Changing a minibinder against MraZ

The target is the transcriptional regulator MraZ from an Acidobacteriota bacterium.

Target sequence: MLRGNFPAKLDAQGRIKIPTAHRKYIFEQYGPELYITSITGENLLIYPFREWEEIEAKLSMPPKMLPEKEKFLLRANFYGQASSMDKQGRVLIQTHLREAAQVDGEVAVMGYLTYLQVWNRERVQNLLKSDPYTNEDATALAELGI

Starting binder, 83 residues: VTEADLRRAQRHLARLRRDFRARFEEFKEVEQRLLDMDADEVDPALQALHERMARELQGMRVAINEAKTEVNELKLELARQAA

Folding the sequences together gives this model.
Amino acid sequence: MLRGNFPAKLDAQGRIKIPTAHRKYIFEQYGPELYITSITGENLLIYPFREWEEIEAKLSMPPKMLPEKEKFLLRANFYGQASSMDKQGRVLIQTHLREAAQVDGEVAVMGYLTYLQVWNRERVQNLLKSDPYTNEDATALAELGI
Amino acid sequence: VTEADLRRAQRHLARLRRDFRARFEEFKEVEQRLLDMDADEVDPALQALHERMARELQGMRVAINEAKTEVNELKLELARQAA
């Protein structure tokens, strides 16, 4: 599983080096092929290509006319790019995607079990302060044994 | 719907996947060229090629997804007809 938060930098040409722990896991479990997109416009989502194929398979299942699926697919396809990671862990992010995801410079690369999220470092820090984890959140997860 | 219809759809899907894989290998070569450039080097033609290939790959993925849906629908109809 992809876990943890590691710092990285996105340079002016859109190059980012995936942190070593994530790079090793992705190469070992999947290979170099990636799909990169943004759904919310708040971050990048970096999927190993096989994981993205699983999402597409689920979206192809009934119900086909679910409005939430259409909203997701519109964003995933409009912003998304096929990509790959080289042996050094470098990935190239196109300008339109960096702009859509509001990422540049200092970023946090965080594991979300099957994929990575990349956030502008200051923006995610501000989000954590403005949207604190509540007792209601804890109660909901306790019902799942978390 | 017949078994022949399903086999035809499956062959079409297989063809689309093969074409995607070949194009993706070419795309990885273009990405490597861009990644290997010096920090101050700019090649607008290569950048434009990278963008066009990414859009082409995305279009090929859409076609693959449509073909996968067709295969799945034919499988379900054949199962319904057998019941």

All structures and outcomes here are computed, not measured.

The binder lays two helices against MraZ. On helix 1, F24, F27, K28, E31 and L35 meet a mostly strand surface that includes target E33, A82 to S84, R90 and L92. The connecting loop makes backbone hydrogen bonds to target Q13 and R15. Helix 2 runs from target Q94 past N77 to F49, E56 and K64.

Mutant 1. E25F/L57Q changes a helix 1 glutamate close to the like charge of target E33 and a helix 2 leucine resting on target A82. It scores below the starting design and is dropped. Q57 still meets A82, but F25 finds no steady partner. Binder F24 leaves target A82 and K28 loses its salt bridge to target E33, which together may outweigh any relief of repulsion.

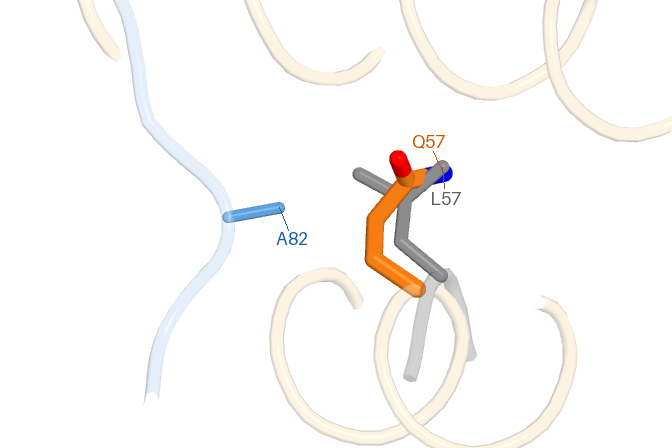
L57Q beside target A82, with the old side chain gray, the new one orange and target residues blue. In every panel, a dashed line is a polar contact in that particular model; a bond that most other predictions lack is treated as absent in the text.

Mutant 2. L34A/E51L shortens a helix 1 leucine lying against target L92 and replaces a helix 2 glutamate grazing target Q94. The pair is predicted to be harmless, but without a gain it is not kept. Both new residues only brush the target, suggesting that the packing of binder L34 is dispensable.

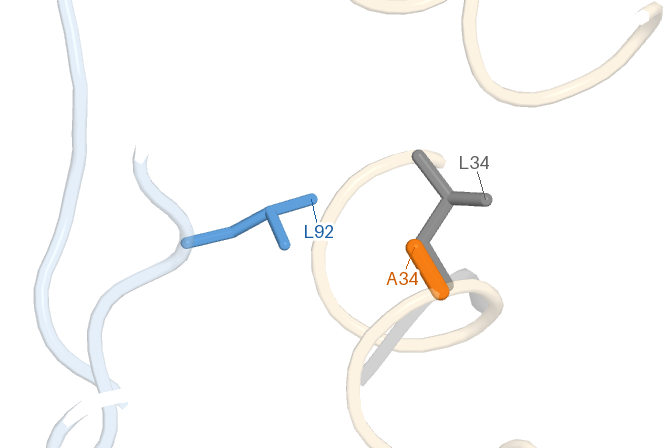
L34A beside target L92.

Mutant 3. In L35E/E73Q, the old leucine nestles among target R15, D86, R90 and L92, and the old helix 2 glutamate pairs with target K64. The mutant scores far below the start. No reliable binding arrangement emerges. A carboxylate beside target D86 and L92 may be poorly suited, though removing the salt bridge could also matter.

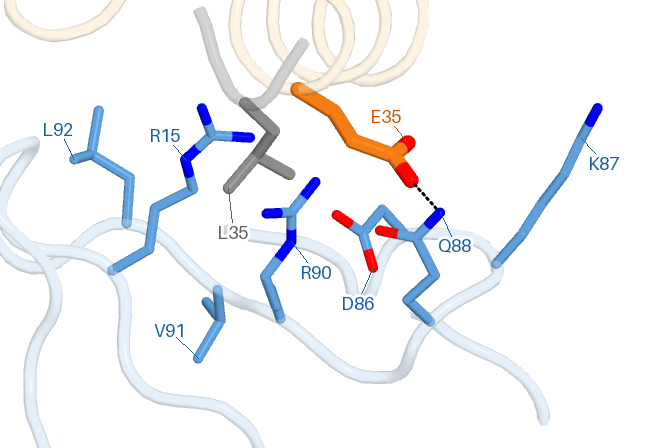
L35E among target R15, D86, R90 and L92.

Mutant 4. Q32D/A39Q alters a helix 1 glutamine at the fringe of target D86 and R90, and a loop alanine whose backbone bonds to target Q13. The modelled interaction gets weaker. The loop's hydrogen bond disappears, as does the bridge from binder K28 to target E33. D32 also puts a negative charge near target D86, possibly adding repulsion.

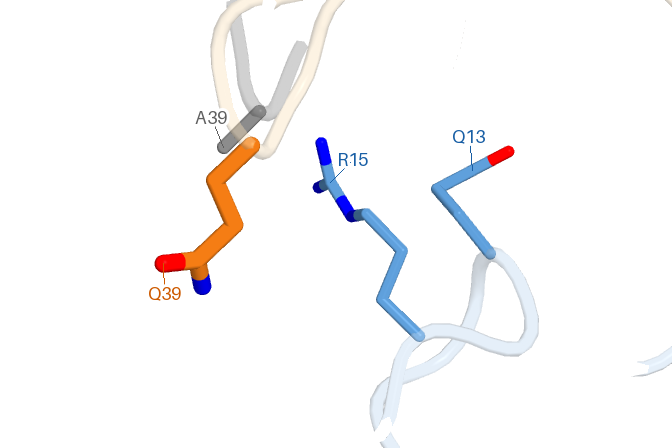
A39Q with target Q13 and R15.

Mutant 5. Q32D/N65Y repeats the change near target D86 and replaces a helix 2 asparagine hydrogen-bonded to target E56. It is computed to be unfavorable, so the start remains the best design so far. Y65 leans on E56 without that bond, and binder K28 again loses its bridge. Q32D is a suspect in both mutants, but is never tested alone.

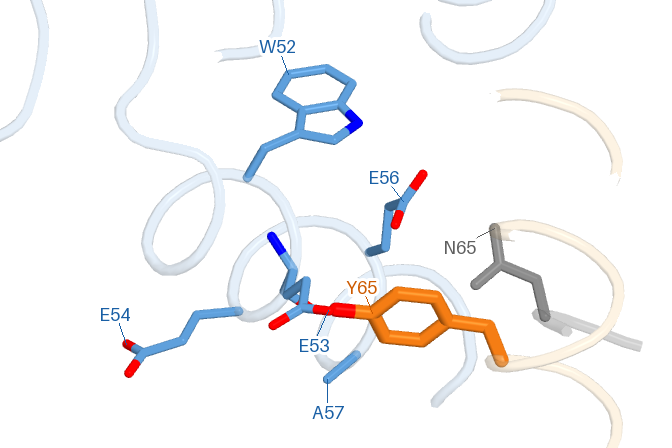
N65Y with target W52, E53, E56 and A57.

Mutant 6. L35Y/T69V changes the leucine among target R15, D86, R90 and L92, and a helix 2 threonine skimming target S60 and K64. It scores above the start, and both changes are carried forward. Binder Y35 hydrogen-bonds to the backbone of target S84, R90 and L92, while V69 settles against target S60. Either these bonds or closer packing along helix 2 could explain the gain.

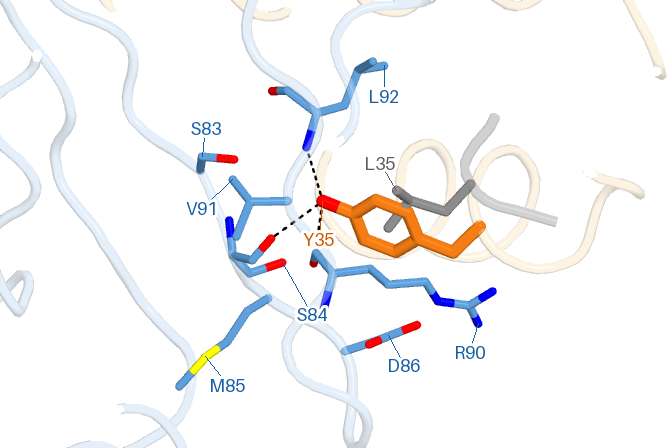
L35Y with target S84, D86, R90, V91 and L92.

Mutant 7. K28Y/Y35I replaces the lysine that pairs with target E33 and lies on S84, along with the tyrosine bonded to the target backbone. The combination is predicted to be very harmful. The binder can no longer be placed with confidence, perhaps because helix 1 gives up polar attachments at both sites at once.

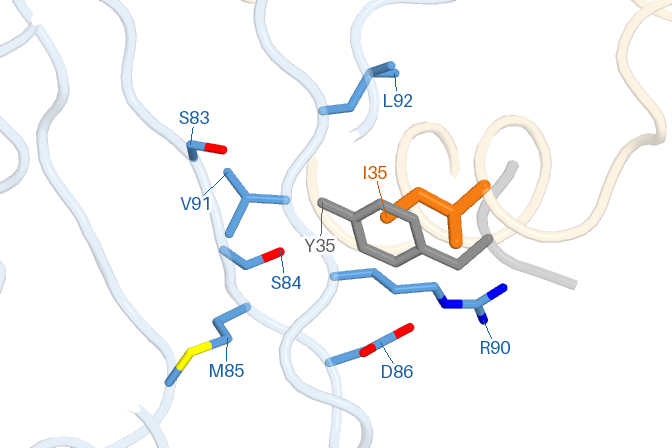
Y35I with target S84, D86, R90 and L92.

Mutant 8. K28R/A54T changes the same lysine at target E33 and S84, plus a helix 2 alanine just reaching target Q94. It scores level with the best design so far and is set aside. R28 keeps the salt bridge and bonds to S84, while T54 touches target Q81 and bonds to Q94. Arginine seems an adequate substitute, but the extra hydrogen bonds bring no evident benefit.

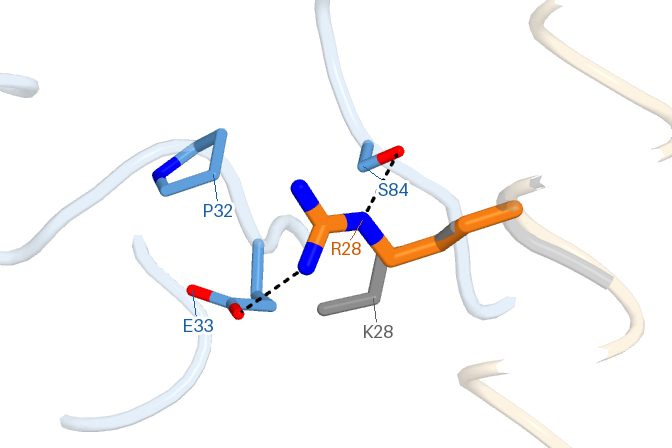
K28R with target P32, E33 and S84.

Mutant 9. Y35S/Q58D replaces the binder tyrosine bonded to target S84, R90 and L92, and a helix 2 glutamine contacting the target's own Y35, N77 and G80. The modelled interaction gets much weaker. There is no dependable pose to inspect. Serine probably fills too little of the tyrosine's space, and aspartate may be too short for glutamine's bonds.

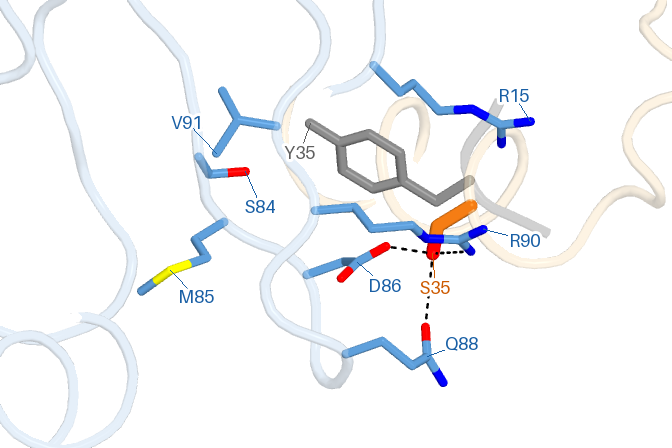
Binder Y35S with target R15, S84, D86 and R90.

Mutant 10. K28S/Q47T exchanges the lysine bridging to target E33 and a helix 2 glutamine in faint contact with target Q13. It is computed to be strongly unfavorable. The binder finds no convincing placement. Since Q47 is peripheral, the likelier cause is the loss of both charge and reach at position 28.

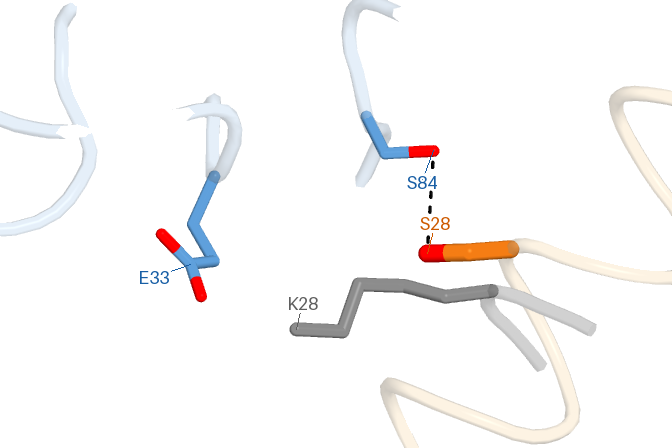
K28S with target E33 and S84.

Mutant 11. R61Y/V69Y acts on helix 2, where the arginine lies on target F49 and pairs with E53 and E56, and the valine meets target S60. It scores far below the best design so far. Yet Y61 contacts target F49, W52, E53 and E56, and Y69 bonds to target K64. Neutral rings may be unable to make up for the salt bridges lost at this acidic patch.

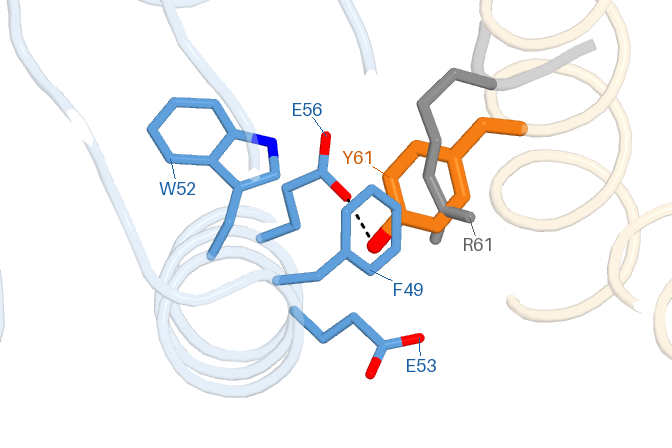
R61Y with target F49, W52, E53 and E56.

Mutant 12. E31Y/N65K replaces a helix 1 glutamate hydrogen-bonded to target S83 and S84, and the asparagine bonded to target E56. It is predicted to be severely harmful. No trustworthy complex results. A bulky ring plausibly cannot mimic the carboxylate against the serines, although N65K may share the blame.

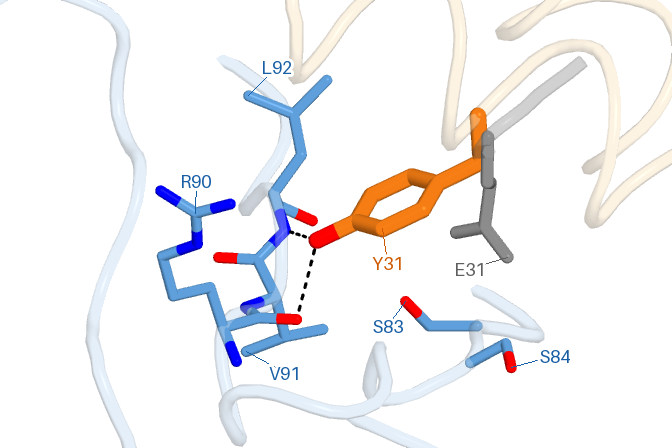
E31Y with target S83, S84, R90 and L92.

Mutant 13. E51T/K68M changes the glutamate grazing target Q94 and a helix 2 lysine that pairs with target E56 and touches S60. The modelled interaction gets stronger, and both changes are kept. T51 remains marginal, while M68 lies along target E56, A57 and S60. Packing on this helix may repay the loss of both the salt bridge and binder N65's hydrogen bond, though neither change is isolated.

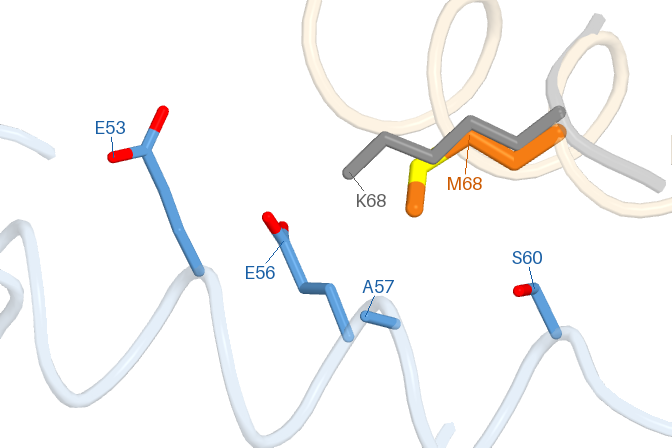
K68M with target E53, E56, A57 and S60.

Mutant 14. F27H/Y35L replaces a phenylalanine now only brushing target A82 and S83, and returns the backbone-bonding tyrosine to leucine. It is computed to be favorable and becomes the best design so far. H27 hardly meets the target. L35 again sits among target R15, R90 and L92, while binder L34 regains target L92 and binder D36 pairs with R90. This reseating of the helix end may help, but the credit cannot be divided between the changes.

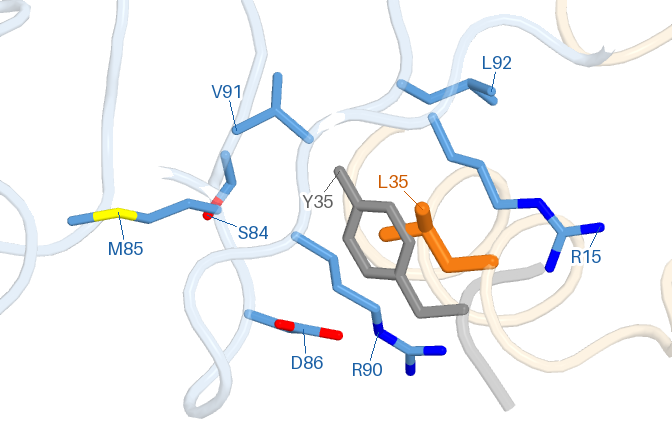
Y35L with target R15, D86, R90 and L92.

Mutant 15. Q32L/L35I alters the glutamine bordering target D86 and R90, and the leucine against target R15, R90 and L92. It scores about the same and is not adopted. L32 rests on D86, and I35 retains the backbone bonds while touching target V91, so isoleucine appears acceptable here. Binder K28 loses its salt bridge, suggesting that this bond is not always essential.

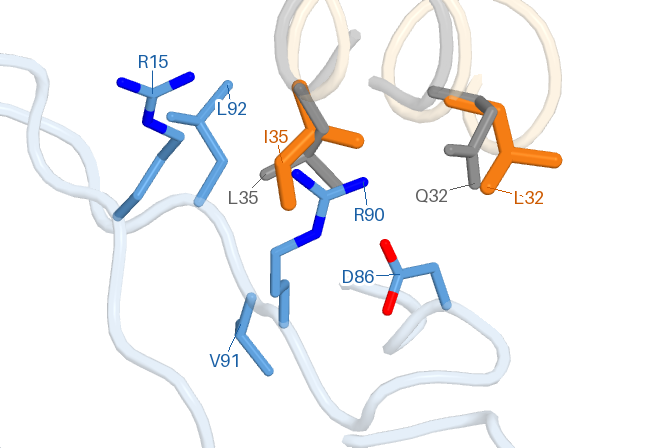
L35I and Q32L with target R15, D86, R90, V91 and L92.

Mutant 16. L35R/M37F changes that leucine between target R15 and R90, and a loop methionine whose backbone bonds to R15. It scores far below the best design so far. The binder's position becomes uncertain. Repulsion between R35 and the target's arginines is a reasonable guess, though F37 might also disturb the loop.

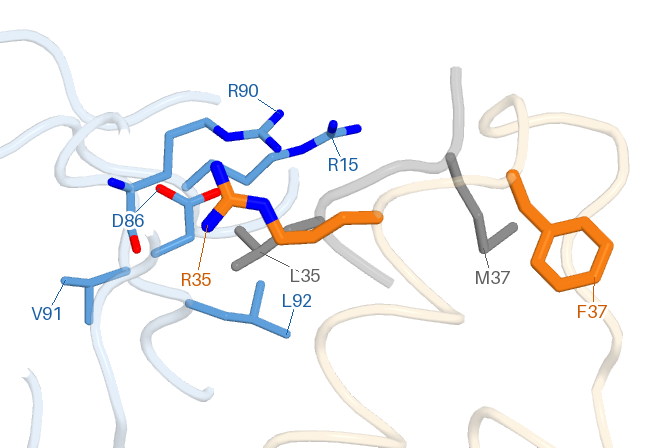
L35R and M37F, laid onto the earlier design's pose, with target R15, D86, R90 and L92.

Mutant 17. D38P/E41I replaces two acidic loop residues that skim target Q13, with D38 also near target R15. The pair is predicted to be neutral and is left behind. P38 only grazes R15 and I41 has no lasting contact, consistent with these side chains mattering little. A new bridge from binder R21 to target E33 brings no net gain.

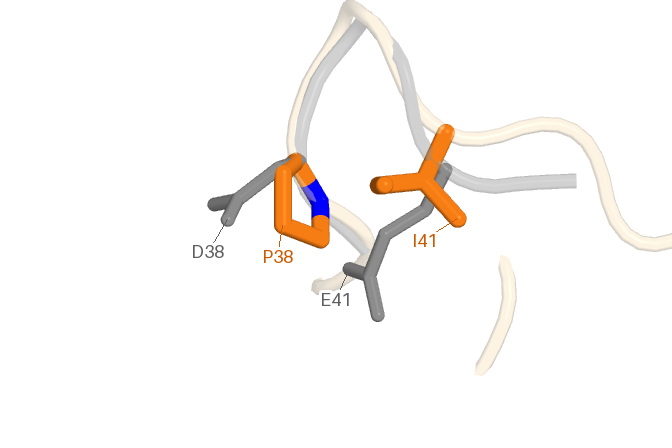
D38P and E41I, with no target residue close enough to be drawn.

Mutant 18. F20H/N72H changes a helix 1 phenylalanine against target F49 and a helix 2 asparagine bonded to the side chain and backbone of target S60. The modelled interaction gets far weaker. H20 still meets F49, while H72 trades the S60 bonds for contact with target M61, and helix 2 loses packing elsewhere. The missing bonds or the more polar ring at position 20 could be responsible.

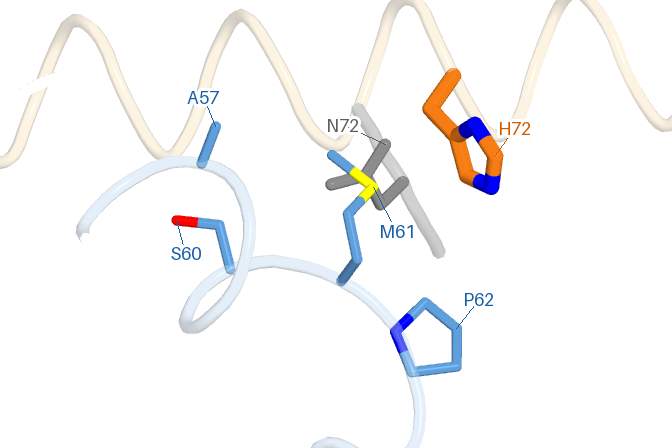
N72H with target A57, S60, M61 and P62.

The best design overall is mutant 14, which differs from the start by F27H/E51T/K68M/T69V. It scores far above the start, and its interface is predicted with confidence.

Final sequence: VTEADLRRAQRHLARLRRDFRARFEEHKEVEQRLLDMDADEVDPALQALHTRMARELQGMRVAINEAMVEVNELKLELARQAA

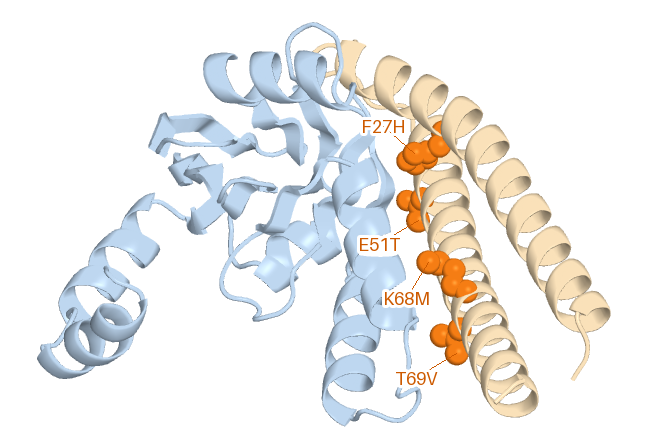
The final complex, with the target pale blue, the binder pale orange and side chains that differ from the start as orange spheres.

Because the changes come in pairs, what MraZ wants at each binder position is an inference. On helix 1, the predictions favor keeping phenylalanines at 20 and 24 near target F49, a long positive side chain at 28 beside target E33 and S84, and glutamate at 31 for the target's serines. Position 35 suits a sizeable uncharged residue against target R90: leucine, tyrosine or, in at least one setting, isoleucine.

On helix 2, the predictions favor glutamine at 58 for target Y35 and N77, arginine at 61 for the acidic patch around target E56, and nonpolar side chains at 68 and 69 with asparagine at 72 around target S60. They argue against charged or very small residues at 35, serine or tyrosine at 28, aspartate at 32 or 58, and rings in place of the polar side chains at 31, 61, 65 and 72.